User: The target is acylphosphatase from Methanosarcinales.

Target sequence: MDGRYYNVTVTGDVQDIGFRNFIESTANLYHVRGYVFNDPDGSVRMLCGGSVESVNELFHAIQTRAPPGISIGQFVKDEIITDIDLNIPSEFLKLGTDEIADIGRKLEGC

Starting binder: LRILSARELFRFMGVDMSKPRRVQSYKEGFEEALRDRPNLSPETRRQLEENIRAFEEAEARARAQQQ

All structures and binding effects here are predictions, and none of these binders has been made or tested.

What does replacing M with Q at binder position 13 do?

Model: Predicted binding is reduced. The first helix trades a hydrophobic side chain for a polar one, but neither version is placed reliably on the target, so contacts cannot explain the result. The starting binder remains the working design.

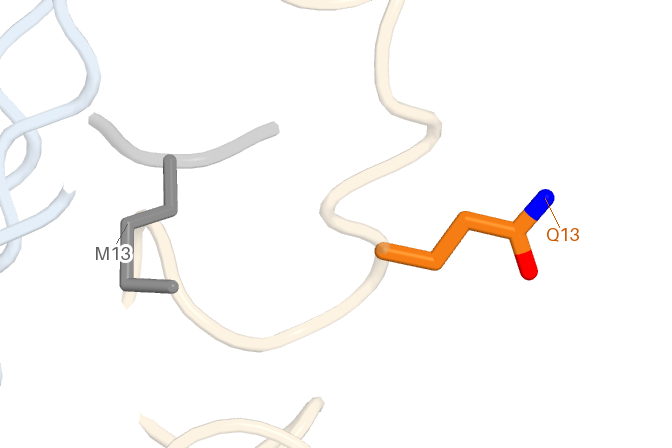
M to Q at position 13, with the old binder overlaid on the new pose (old side chain gray, new orange) and no target residue, blue in close-ups, near enough to draw. Only one of the repeated predictions is pictured each time, with dashes for its possible hydrogen bonds; the description keeps to bonds found in a majority of the models.

User: What about Y to D at position 26?

Model: This is expected to hurt. An aromatic ring in the second helix gives way to a small acid, but both binding modes are uncertain, leaving the cause unclear. The replacement is dropped.

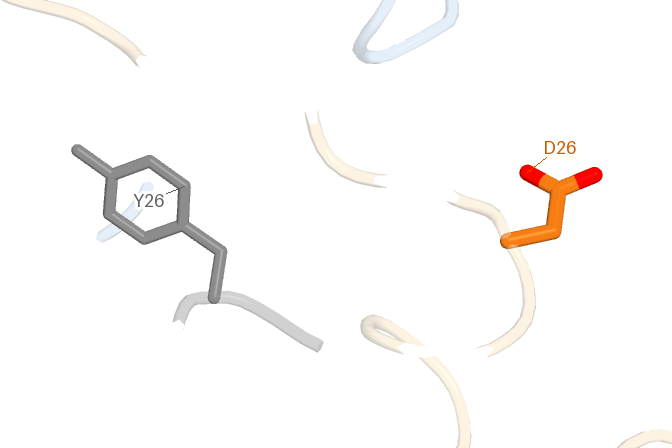
Y to D at position 26, with the old binder overlaid on the new pose and no target residue close enough to show.

User: And L to F at position 9, F to K at 12 and R to Y at 22 together?

Model: Predicted binding is essentially unchanged. The binder does settle into a defined position, with F9 against the target's L47 and L86, K12 grazing its N7 and I80, and Y22 on its P40. These contacts bring no clear advantage, so the working design stays.

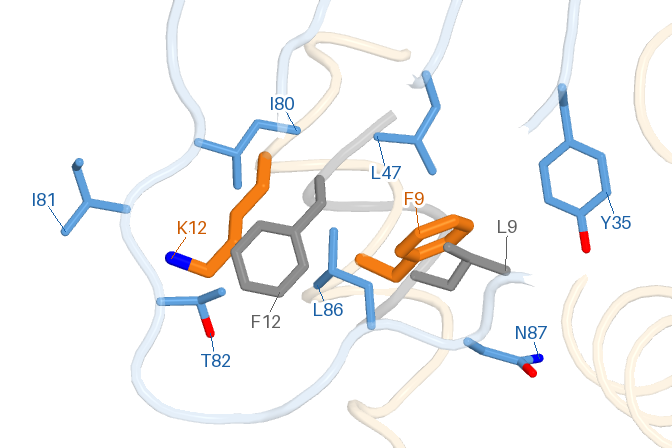
L to F at position 9 and F to K at 12, near target residues including Y35, L47, I80 and L86.

User: What happens with E to D at position 32?

Model: Predicted affinity rises. Where the starting binder has no dependable placement, this one rests D32, in the second helix, against the target's loop residues G96 and T97. The charge is the same, so the shorter side chain may simply fit better there. This becomes the working design.

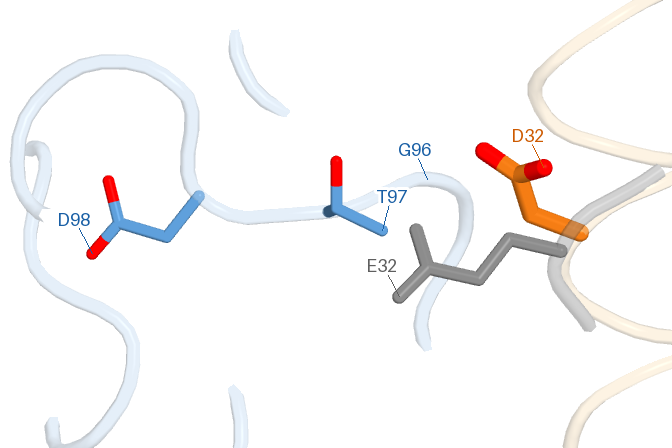
E to D at position 32, beside the target's G96, T97 and D98.

User: How about G to Q at position 29?

Model: That is predicted to boost binding. The binder's G29 offers only a backbone hydrogen bond to the target's G96. Q29 keeps it, adds a hydrogen bond to the backbone of the target's N38, and nestles against N38, L95 and G96. The new amide probably anchors the second helix, which also favors glutamine over glycine. Elsewhere, the binder's R22 gains a salt bridge to the target's D39, while contacts with the target's E91 and L93 are lost. Q29 is carried forward.

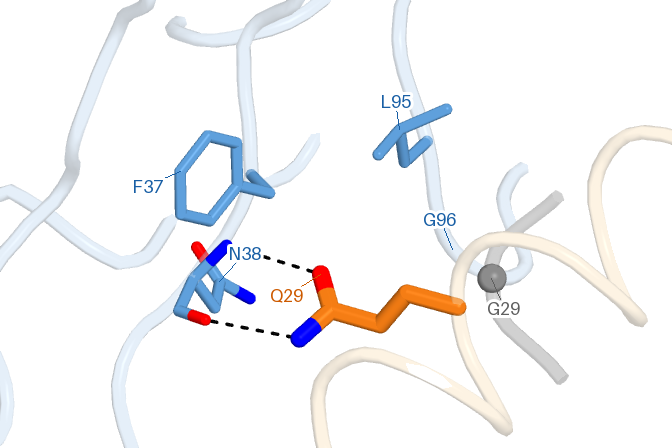
G to Q at position 29, among the target's F37, N38, L95 and G96.

User: What does M to L at position 13 do?

Model: Computed binding goes down sharply. Both side chains touch the target's F37, and L13 even adds a backbone hydrogen bond to its R45, though the binder's Q29 no longer lies snugly against the target's N38. These small shifts hardly explain the drop. Since glutamine also fares worse, the site may need methionine's combination of flexibility and hydrophobicity. M13 stays.

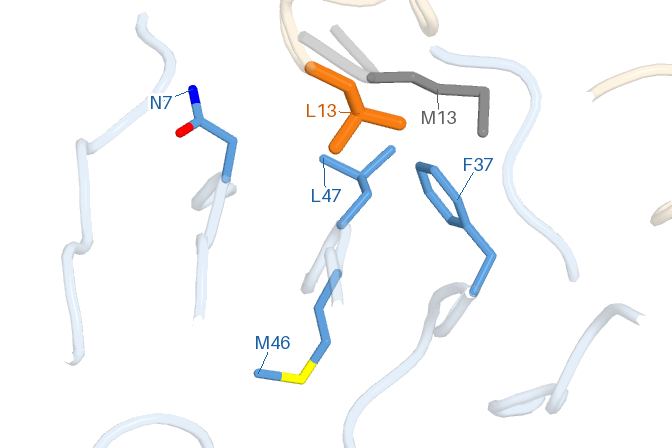
M to L at position 13, with the target's N7, F37, M46 and L47.

User: And R to Y at position 22 with R to K at 37?

Model: Predicted affinity hardly moves. Y22 gives up the salt bridge to the target's D39, but escapes the like charge of its R45 and lies against its P40, as the binder's Y26 now does too. In the binder's loop, K37 keeps the salt bridge to the target's E24 and touches its L93, while losing both a hydrogen bond and an unfavorable charge pairing with its K94. Gains and losses may cancel, and neither replacement is adopted.

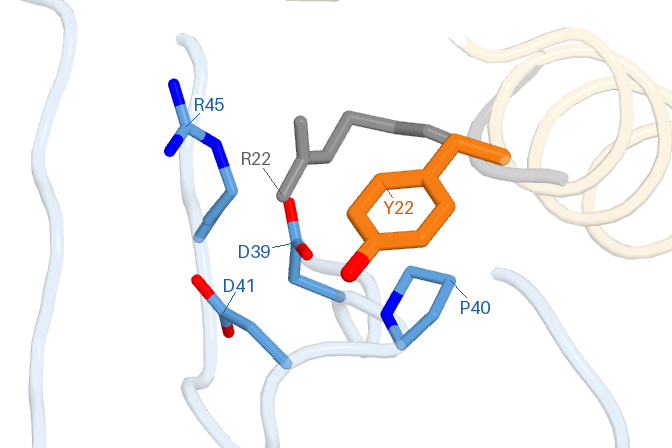
R to Y at position 22, near the target's D39, P40, D41 and R45.

User: What about R to W at position 37 with E to A at 43?

Model: The pair is predicted to diminish binding greatly, and the binder's placement becomes unreliable. Tryptophan cannot reproduce R37's salt bridge to the target's E24, whereas E43, in the third helix, only brushes the target's S90. The lost positive charge is the likelier cause, though the replacements are not separated. Both are discarded.

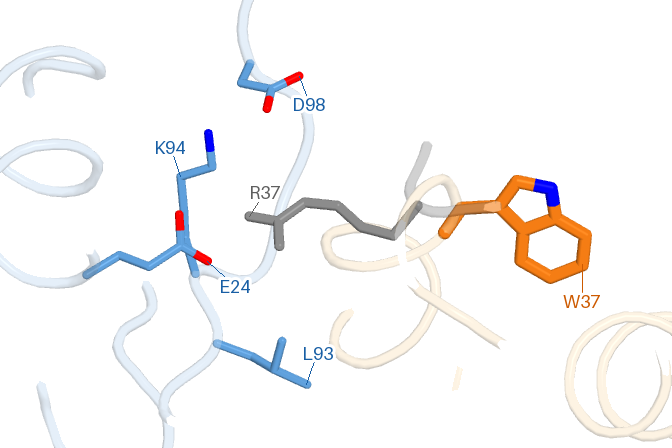
R to W at position 37, overlaid on the earlier design's pose, with the target's E24, L93, K94 and D98.

User: How does F to L at position 12 fare?

Model: Predicted affinity falls steeply. The binder's F12 covers the target's I80, T82 and L86 and makes a backbone hydrogen bond to its N7. With leucine, no clear binding mode remains. Hydrophobicity alone seems insufficient here, and the branched shape may fit poorly. The working design stands.

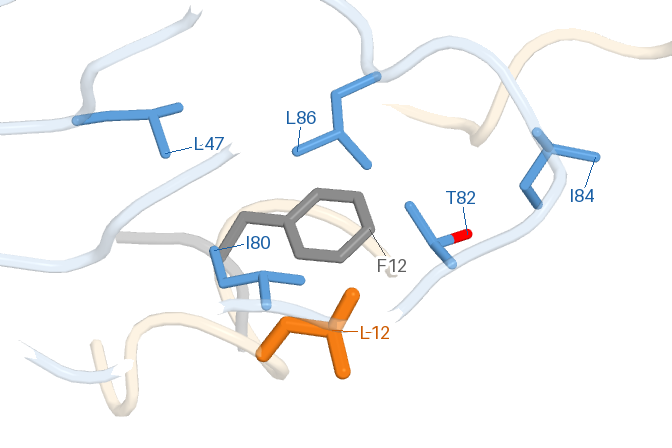
F to L at position 12, facing the target's L47, I80, T82, I84 and L86.

User: And F to A at position 12, V to M at 15 and R to Y at 22?

Model: Predicted binding is greatly improved. A12 keeps the hydrogen bond to the target's N7 and sits against its L47 and L86, leaving I80 and T82. In the binder's loop, M15 reaches the target's F37, where valine has no lasting contact. Y22 again swaps the D39 salt bridge for contact with the target's P40, joined by the binder's Y26. The binder's M13 also gains the target's Y35 and L47, although its E50 loses a hydrogen bond to the target's N87.

Alanine may let the first helix settle closer while methionine extends the hydrophobic surface, but no single replacement can take the credit. All three enter the working design.

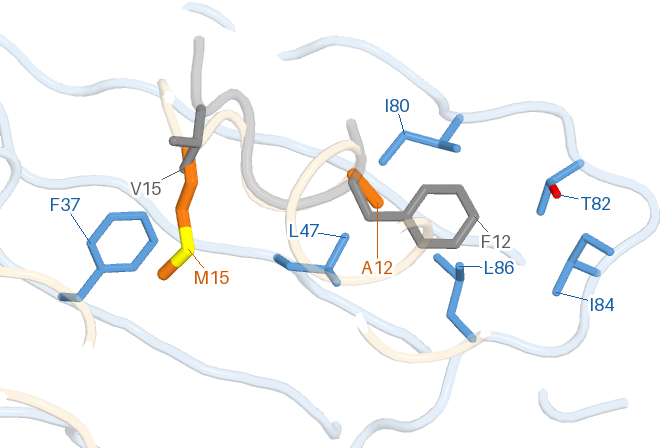
F to A at position 12 and V to M at 15, with target residues including F37, L47, I80 and L86.

User: What about A to S at position 6 with E to M at 8?

Model: Computed binding goes up. Binder position 6 makes no consistent contact either way. E8 only skims the target's L86, whereas M8 leans on its I84. A nonpolar side chain plausibly suits this greasy patch better than an acid, though serine's share is unknown. Both are kept.

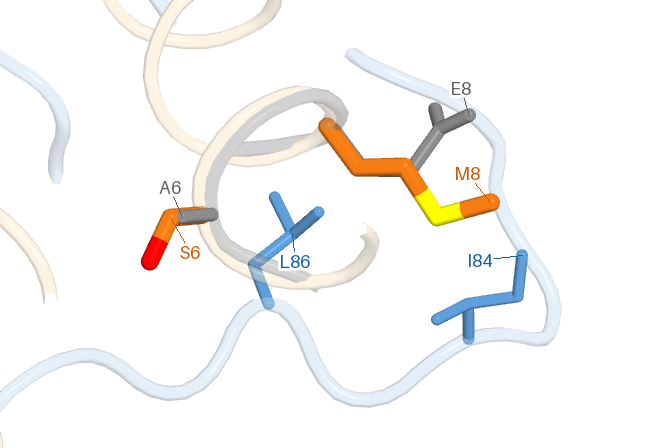
E to M at position 8 and A to S at 6, with the target's I84 and L86.

User: What does Q to L at position 47 do?

Model: It leaves predicted binding about the same. In the third helix, leucine keeps glutamine's contact with the target's N87 and adds its P89. The extra nonpolar contact apparently offers little, so Q47 stays.

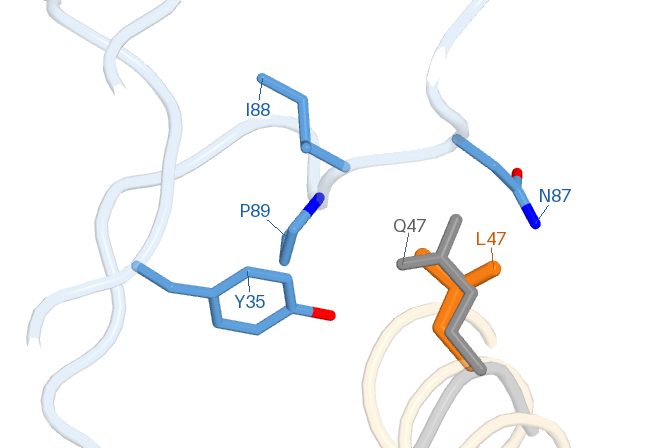
Q to L at position 47, beside the target's Y35, N87, I88 and P89.

User: And Y to F at position 26 with T to K at 44?

Model: This is expected to hurt badly, and the binder no longer docks convincingly. Its Y26 lies against the target's F37 and P40 and hydrogen-bonds to D39, probably through the hydroxyl that phenylalanine lacks. Its T44 rests on the target's P89, where a long, charged lysine may not fit. Either could be responsible, and neither is kept.

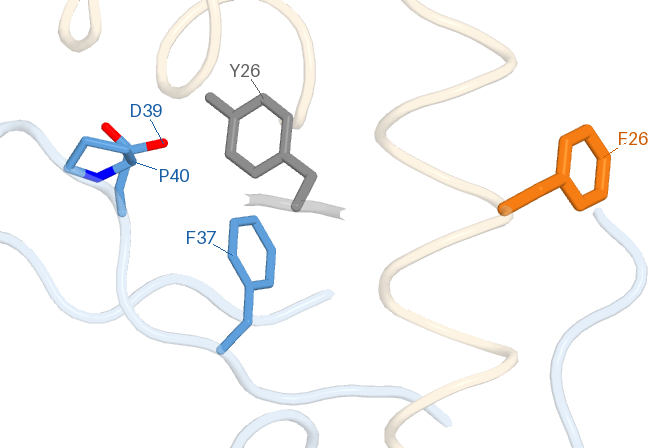
Y to F at position 26, overlaid on the earlier design's pose, with the target's F37, D39 and P40.

User: How about F to W at position 30?

Model: Predicted binding is much reduced. Both rings contact the target's Y35 and L95, and the binder's G14 gains a backbone hydrogen bond to the target's R45, so the contacts do not explain the loss. The larger ring may crowd the second helix's seat. F30 stays.

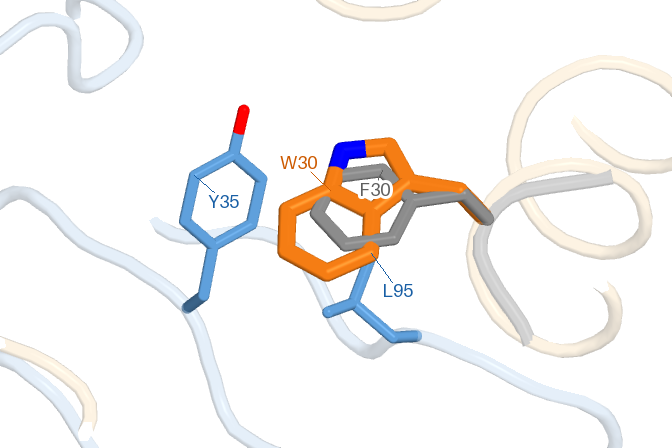
F to W at position 30, next to the target's Y35 and L95.

User: What happens with Q to R at position 29?

Model: Computed binding drops a long way. Arginine keeps the hydrogen bond to the backbone of the target's N38, but loses the close fit against N38, L95 and G96 and the backbone bond to G96. The binder's S5 gains contacts with the target's D85 and N87, while its A12, M13 and M15 lose theirs with the target's L47, N7 and F37, respectively. The longer, charged side chain seems to shift the whole binder. Q29 remains.

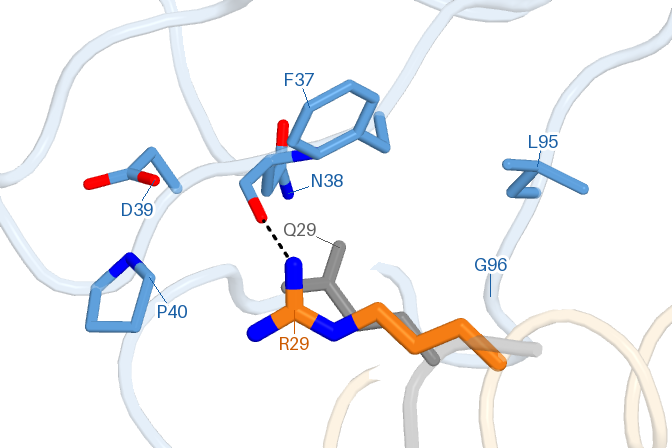
Q to R at position 29, among target residues including N38, D39, L95 and G96.

User: And A to Q at position 12 with F to W at 30?

Model: Predicted affinity falls markedly. With the placement now uncertain, neither A12's fit against the target's L47 and L86 nor F30's against its Y35 and L95 can be counted on. W30 alone fares badly but still docks, so polar Q12 may add further disruption. Both are dropped.

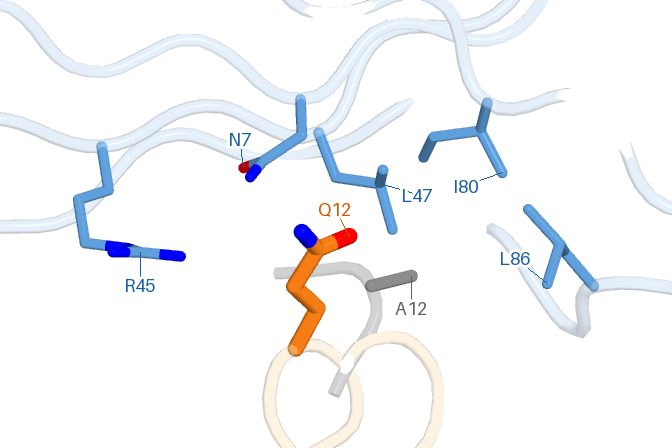
A to Q at position 12, near the target's N7, R45, L47, I80 and L86.

User: Which design is best overall?

Model: The working design, with S6, M8, A12, M15, Y22, Q29 and D32, is predicted to bind far better than the start, through a confidently modelled interface.

Final binder: LRILSSRMLFRAMGMDMSKPRYVQSYKEQFEDALRDRPNLSPETRRQLEENIRAFEEAEARARAQQQ

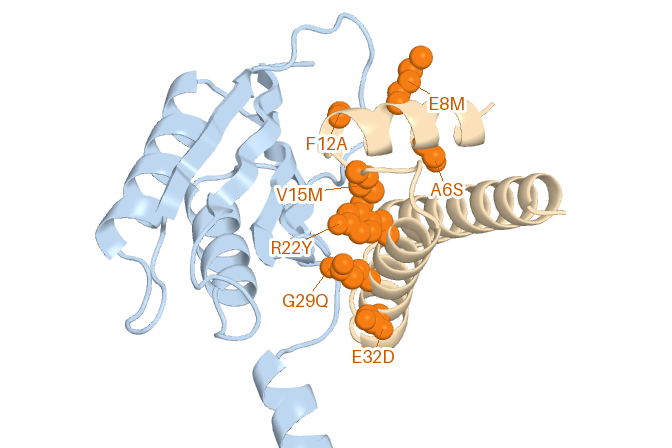
The whole final complex, with the target pale blue, the binder pale orange and side chains that differ from the start as orange spheres.

User: What does this target want from a binder?

Model: The predictions favor a broad hydrophobic face with a few precise polar anchors. In and just after the first helix, binder M8, A12, M13 and M15 cover the target's I84, L86, L47, Y35 and F37, pairing flexible methionines with one small side chain.

The second helix is best served by tyrosines at 22 and 26 around the target's P40, Q29 bonding to its N38 and G96, F30 against its Y35 and L95, and a short D32 by its G96 and T97. Beyond that, binder position 37 appears to need a positive charge facing the target's E24, while binder L40 and L48 cover the target's L93.

The predictions argue against leucine at binder position 12 or 13, glutamine at 13, aspartate at 26, arginine at 29 and tryptophan at 30. Removing the hydroxyl at 26 or the charge at 37 also looks risky, though the evidence comes from paired replacements.